Client: The target is Coil containing protein, from unclassified Caudoviricetes.

Target sequence: MNMNWQEVDFELKRKSEVISALMDEVELLKLDNKGLINYLEWVANSLSYTHPEAHSIADDIYCLLSKHKESEK

Starting nanobody: QVKLQESGGGLVQPGGSLRLSCASSVPISSFNTMGWYRQAPGKQRELVAGINDDGFANYADSVKGRFTISRDDAKNTVFLQMNSLTTEDTAVYYCNAVFYSRSGVTHYWGQGTQVTVSS

This is the structural model for those sequences.
């Protein structure tokens, strides 16, 4: 069933509003992810000079961080 | 050969300020993160402040609001501005730089600079 031009225009405006809201949410999620990555780097730095078992954990975090950097363009 | 050299330490009264510098023999953009650690006599070395290659800075709770880390890539130098100093800040301060990759992690250290906060 075909929409008239007024129905098409309304639907396009509605979809545009939804797309804008989703884009805002994606940006918030990207900021959260960046925050967590920066915090993990801080934790790895902090752990590097504690118990030997903490050194192993720090090294695992650095490895994860390096994989994440490779996945970014 | 990577070489880090600290400067700016010294004796200061409580409430005073100091600015530490860490000069690198290689571009600091080569490192993933740089920072300052400190070690007081009889205590474990602790991370004080860090700044990464995106310019994001982090601080230990004990110095937050009083210390500011910054970087100047053109001068290959990282700075630590230390304000409102107390006797609890007395320590040797070490510059650190970290390079990490899938194959491992390397830490580089300076020789340290003494900061003494005393009346």

Consultant: Every structure and binding effect discussed here is a computed prediction, not a measurement.

Client: Numbering sequentially along each chain, what is the expected outcome of S101→A in the nanobody's CDR3?

Consultant: Likely comparable to the starting design, which remains our baseline. Serine and alanine both only graze the target's S66, so the hydroxyl seems to add little.

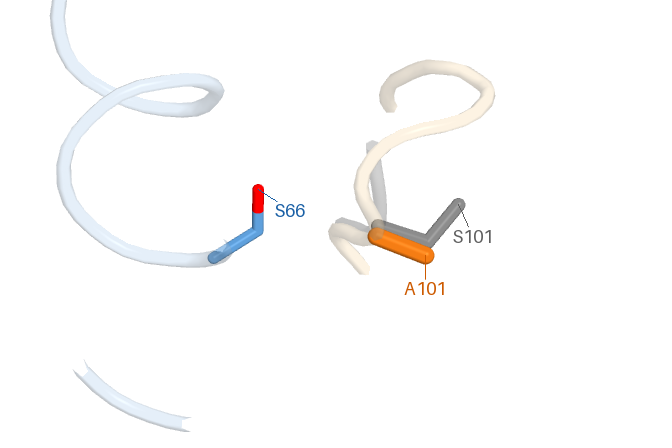
S101→A beside target S66, with the old side chain gray, the new one orange and target residues blue. In every panel, a dashed line is a polar contact in that particular model; a bond that most other predictions lack is treated as absent in the text.

Client: Were the binder to carry D54→N in CDR2, how would it fare?

Consultant: Likely on par with the baseline, so D54 stays. The aspartate brushes the target's K34, while the neutral asparagine finds no lasting partner, and binder Y100 loses its packing against target K69. Neither contact appears to matter much in this design.

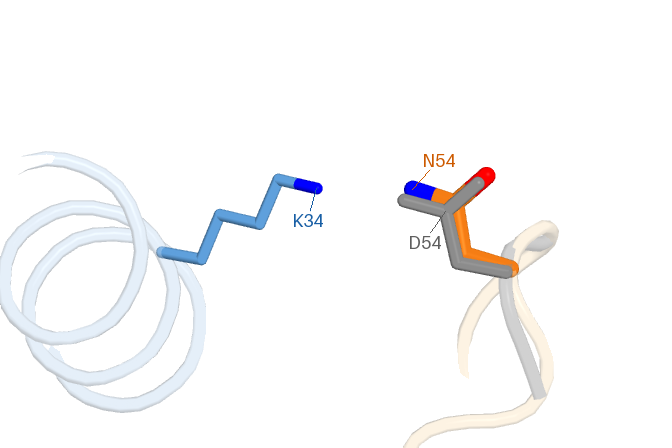
D54→N with target K34.

Client: Is a variant with F56→H in CDR2, plus V98→F and R102→H in CDR3, worth pursuing?

Consultant: No, it is predicted to bind far worse, and no reliable complex emerges. In the baseline, F56 rests against target N38 and V98 against target Y62. R102 lies along the target's K67 and E70, forms a salt bridge with E70, and hydrogen-bonds to S66 through its backbone. Histidine would hardly preserve that salt bridge, but any of the edits could be responsible.

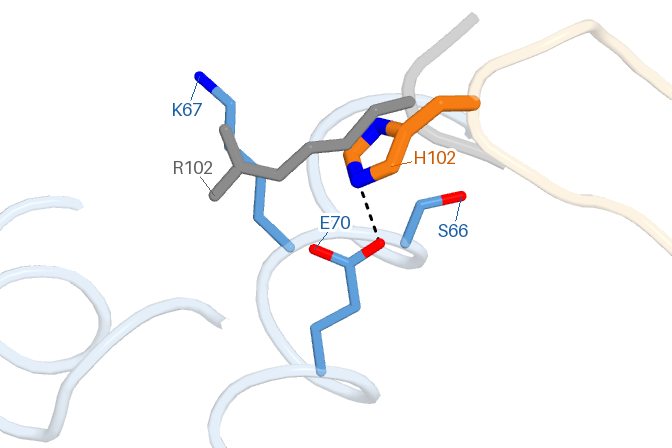
R102→H with target S66, K67 and E70.

Client: Is the variant with F56→W alone predicted to bind less well than the baseline?

Consultant: No, comparable binding is expected. The larger ring keeps the contact with target N38 and extends to G35, where the lack of a side chain presumably leaves room. Meanwhile binder T33 loses its hydrogen bond to target N45, which may offset the added surface. F56 stays.

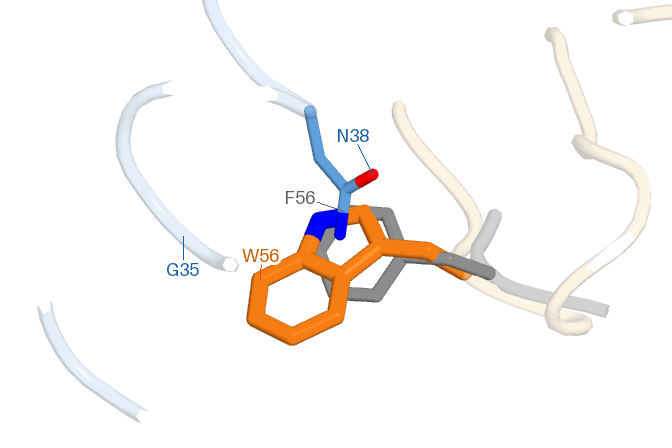
F56→W with target G35 and N38.

Client: Would G50→Y, N52→Y and D54→W together, all in CDR2, be a gain or a loss?

Consultant: A large predicted loss, with no dependable binding arrangement. Originally G50 just reaches target W42, D54 skims K34, and N52 hydrogen-bonds to the target's N38 and E41. Three big aromatics may crowd the helix and disrupt those bonds, though their effects can't be separated.

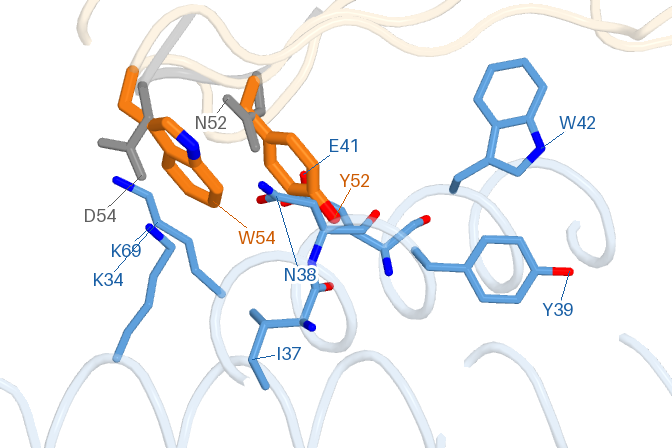
N52→Y and D54→W, laid onto the baseline's pose, with target K34, I37, N38, Y39, E41, W42 and K69.

Client: Can I order F56→M, V98→M and V105→L together without worrying about losing binding?

Consultant: No, predicted binding drops sharply, and the binder can't be placed with confidence. F56 normally covers target N38, while both CDR3 valines lean on target Y62. All the replacements are hydrophobic, so that property alone seems insufficient. Shape may matter, but I can't say at which position.

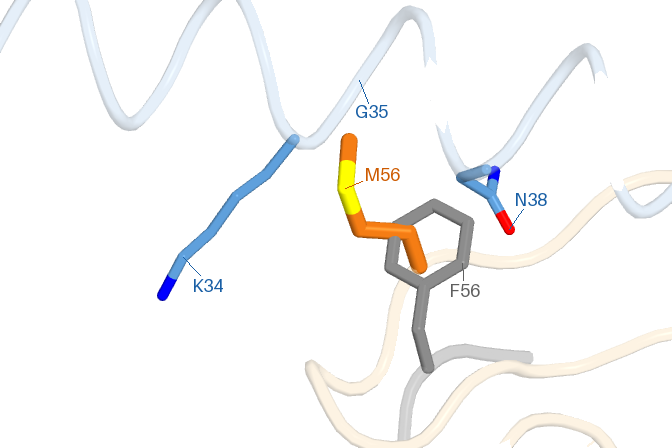
F56→M with target K34, G35 and N38.

Client: What is the expected outcome of D53→K in CDR2?

Consultant: Likely improved, and this variant becomes the baseline. D53 forms a salt bridge with target K69, whereas the lysine has no stable target contact. K69 instead hydrogen-bonds to binder N32 and the backbone of Y100. Binder N52 also settles against target N38, although R102 loses its backbone bond to target S66. My inference is that releasing K69 lets it take partners that suit the overall fit better.

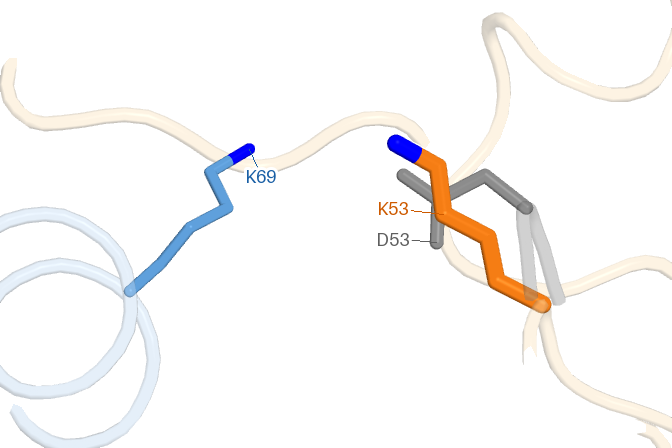
D53→K with target K69.

Client: Were that design to carry D54→M, F56→Y and Y100→N, how would it fare?

Consultant: Likely far worse, with no trustworthy complex. In this baseline, D54 touches target K34, and F56 spans the target's K34, G35 and N38. Y100 in CDR3 hydrogen-bonds to target E41 and nestles among E41, Y62, L65, S66 and K69. Asparagine is too small to fill that space, making it a plausible cause, but this variant doesn't isolate it.

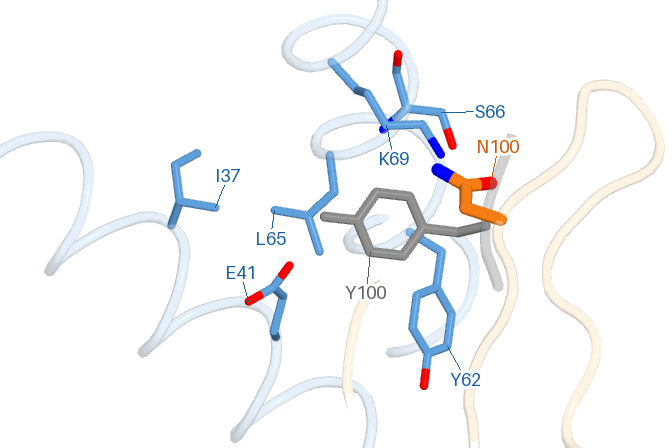
Y100→N, laid onto the baseline's pose, with target I37, E41, Y62, L65, S66 and K69.

Client: Is N32→D in CDR1 worth pursuing?

Consultant: Yes, it is predicted to bind better, so it joins D53→K in the baseline. Asparagine's hydrogen bond to target K69 becomes a salt bridge with close packing. Aspartate is nearly the same shape, so the added charge probably explains the gain, despite binder V98 losing contact with target Y62. K69 seems better served by an acid at position 32 than at 53.

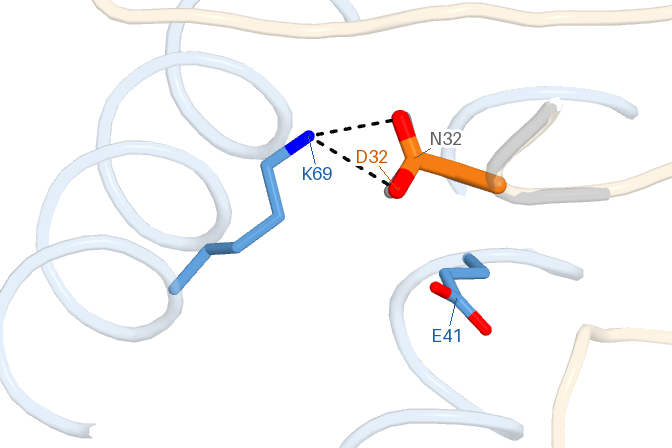
N32→D with target E41 and K69.

Client: Is weaker binding predicted for N58→Q in CDR2 with R102→L and H107→G in CDR3?

Consultant: No, better binding is expected, and all three edits enter the baseline. The longer Q58 keeps asparagine's contact with target W42, reaches Y39 and hydrogen-bonds to N38. L102 gives up arginine's salt bridge to target E70 but lies against S66, K67 and E70. G107 abandons histidine's hydrogen bond to target Y62 and most of its contact with Y49.

Nearby, binder V98 now meets target Y49, framework Y37 meets T50, and framework R45 bonds to the backbone of Y49, while binder W109 loses its hydrogen bond to that tyrosine. Removing the histidine may let this end settle closer, but the credit belongs to the set.

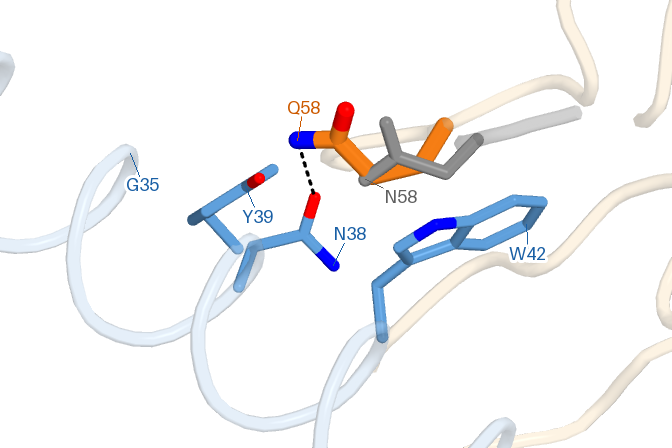
N58→Q with target G35, N38, Y39 and W42.

Client: Would S101→F be a gain or a loss?

Consultant: A predicted loss, so serine stays. Position 101 now hydrogen-bonds to target S66 through its backbone, and phenylalanine keeps that bond without adding anything. The contacts don't explain the decline.

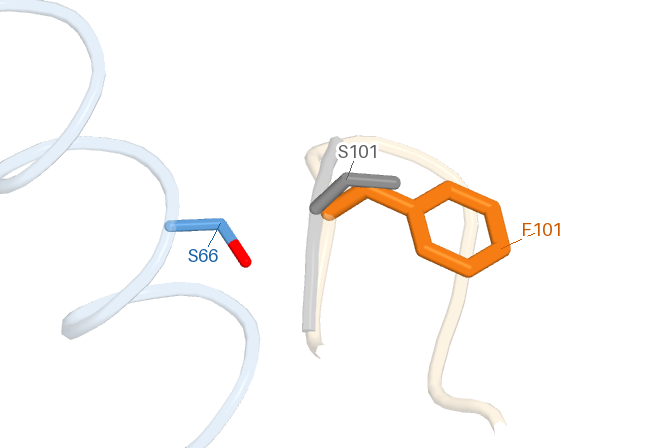
S101→F with target S66.

Client: Can I order D32→W without worrying about losing binding?

Consultant: No, binding likely drops steeply, and no convincing complex is predicted. Tryptophan cannot reproduce aspartate's salt bridge with target K69, and its bulk probably fits poorly where the smaller asparagine and aspartate both sit.

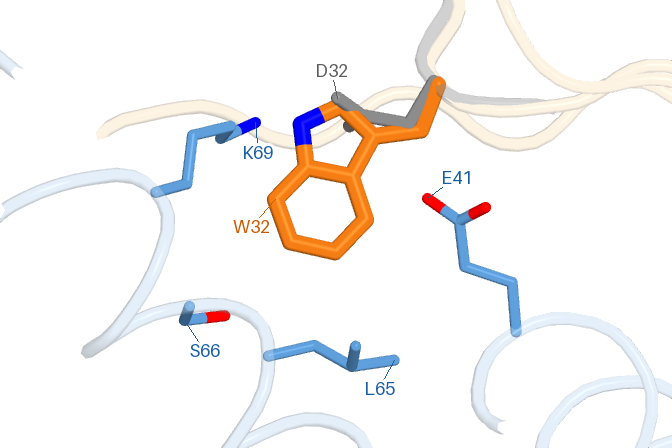
D32→W, laid onto the baseline's pose, with target E41, L65, S66 and K69.

Client: What is the expected outcome of N96→E, V98→R and S101→T, all in CDR3?

Consultant: Likely much impaired. E96 only skims target Y49, as asparagine does, and T101 keeps the backbone bond to target S66. R98 trades valine's contact with Y49 for hydrogen bonds to the target's N45, S48 and Y62, and binder N52 and Q58 gain bonds to target N38.

However, binder D32 loses its packing against target K69, and framework Y37 and R45 lose their holds on target T50 and Y49. Burying new charges may cost more than the bonds return, though no single edit can be blamed.

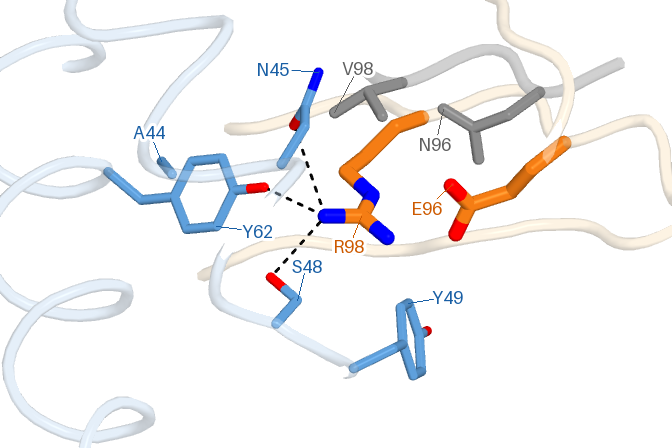
V98→R and N96→E with target A44, N45, S48, Y49 and Y62.

Client: Were the binder to carry Y59→F in CDR2, how would it fare?

Consultant: Likely on par with the baseline, which keeps Y59. Either ring makes only glancing contact with target W42, so the hydroxyl looks dispensable.

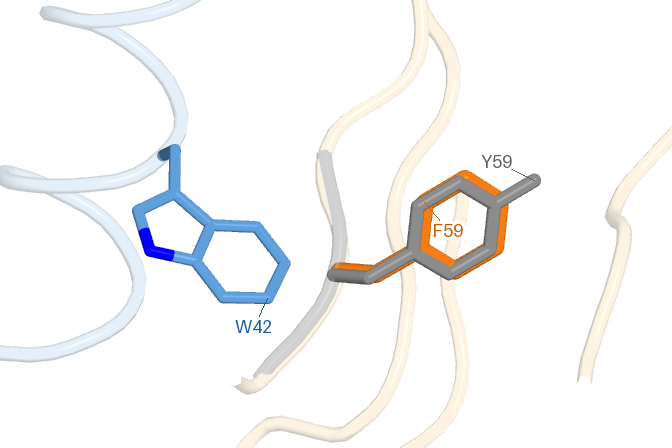
Y59→F with target W42.

Client: Is S101→R worth pursuing?

Consultant: Not for binding, which is predicted to be about unchanged, so serine stays. The backbone bond to target S66 persists and arginine adds no contact. Since alanine and arginine are both tolerated, size alone can't explain phenylalanine's penalty. Its rigid, nonpolar ring may be the trouble.

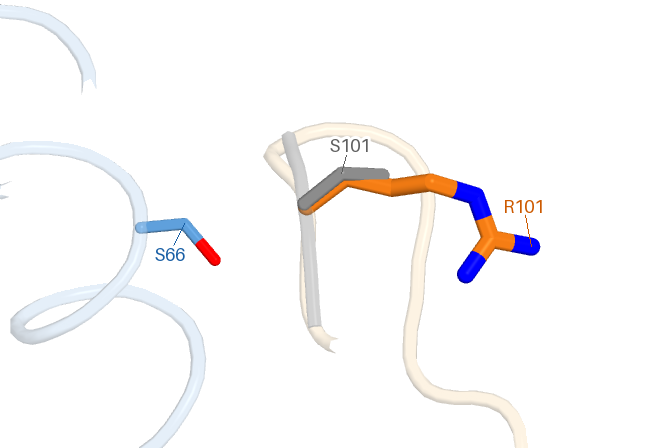
S101→R with target S66.

Client: Would the Y100→G variant be expected to bind less well than the baseline?

Consultant: Yes, far weaker binding is predicted, with no credible docked arrangement. Glycine removes the hydroxyl that bonds to target E41 and the ring that sits among the target's Y62, L65, S66 and K69. It may also loosen the backbone that bonds to K69. As a lone edit, it points to Y100 as an anchor bridging two helical stretches of the target.

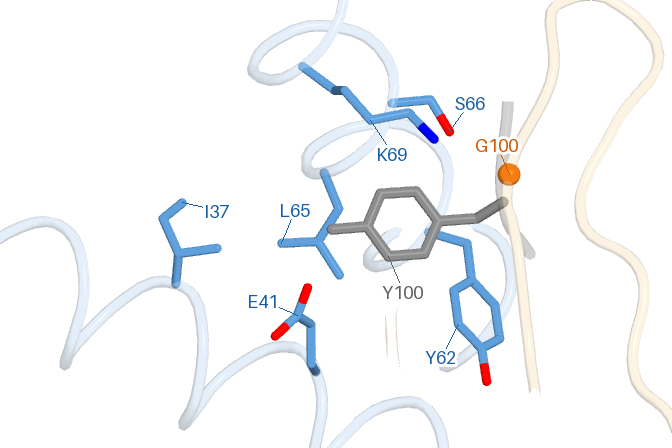
Y100→G, laid onto the baseline's pose, with target I37, E41, Y62, L65, S66 and K69.

Client: Would V105→I in CDR3 be a gain or a loss?

Consultant: Neither, by prediction, so valine stays. Both of these branched side chains rest on target Y62, and isoleucine's extra carbon finds no new partner.

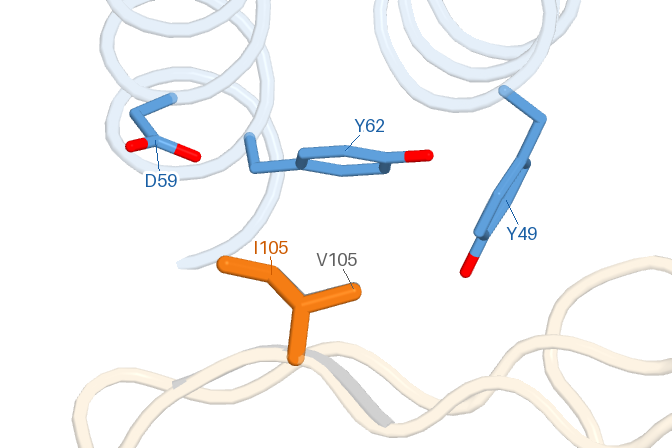
V105→I with target Y49, D59 and Y62.

Client: Can I order L102→F without worrying about losing binding?

Consultant: No, predicted binding falls a long way. Phenylalanine touches the same target residues as leucine, S66, K67 and E70, but contacts shift elsewhere. Binder R45 loses its bond to target Y49, L47 leaves target N45, and V98 regains target Y62. At target N38, binder N52 swaps packing for a hydrogen bond, and Q58 adds a backbone bond. A stiff ring may nudge the whole binder where leucine or arginine can adapt, though the contacts don't clearly account for so large a drop.

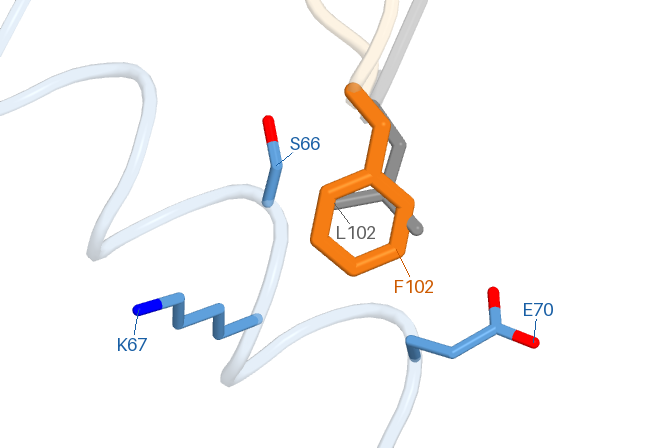
L102→F with target S66, K67 and E70.

Client: Which design comes out best overall?

Consultant: The one carrying N32→D, D53→K, N58→Q, R102→L and H107→G. It is predicted to bind far better than the starting nanobody, with a confidently modelled interface.

Final sequence: QVKLQESGGGLVQPGGSLRLSCASSVPISSFDTMGWYRQAPGKQRELVAGINKDGFAQYADSVKGRFTISRDDAKNTVFLQMNSLTTEDTAVYYCNAVFYSLSGVTGYWGQGTQVTVSS

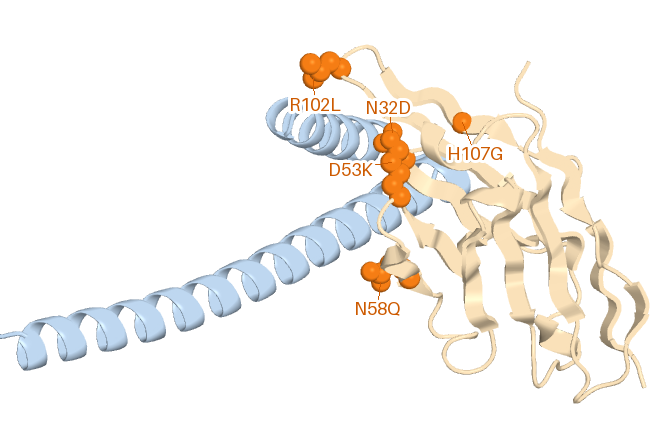
The whole final complex, with the target pale blue, the binder pale orange and side chains that differ from the start as orange spheres.

Client: What does this target want from a binder?

Consultant: The predictions favor a tyrosine at binder position 100, with its ring among the target's Y62, L65, S66 and K69 and its hydroxyl reaching E41. They favor a small acid at 32 to pair with target K69, and lysine over aspartate at 53.

Along the target's K34 to N45 stretch, the favored design has an aromatic at 56, where phenylalanine and tryptophan both serve, and hydrogen-bonding side chains at 33, 52 and 58. Compact hydrophobic residues at 98 and 105 cover target Y49 and Y62, and leucine at 102 lies along S66, K67 and E70. Q58, L102 and G107 are supported only as a set. The framework contributes too, with L47 against target W42, and Y37, Q44, R45 and W109 around target Y49 and T50.

The predictions argue against stripping the side chain from 100, or placing tryptophan at 32 or phenylalanine at 101 or 102. Crowding CDR2 with aromatics and adding charges at 96 and 98 also look risky, though those appear only in combined edits. Extra hydrogen bonds or salt bridges do not guarantee better predicted binding, and seem to help only when the rest of the interface stays well seated.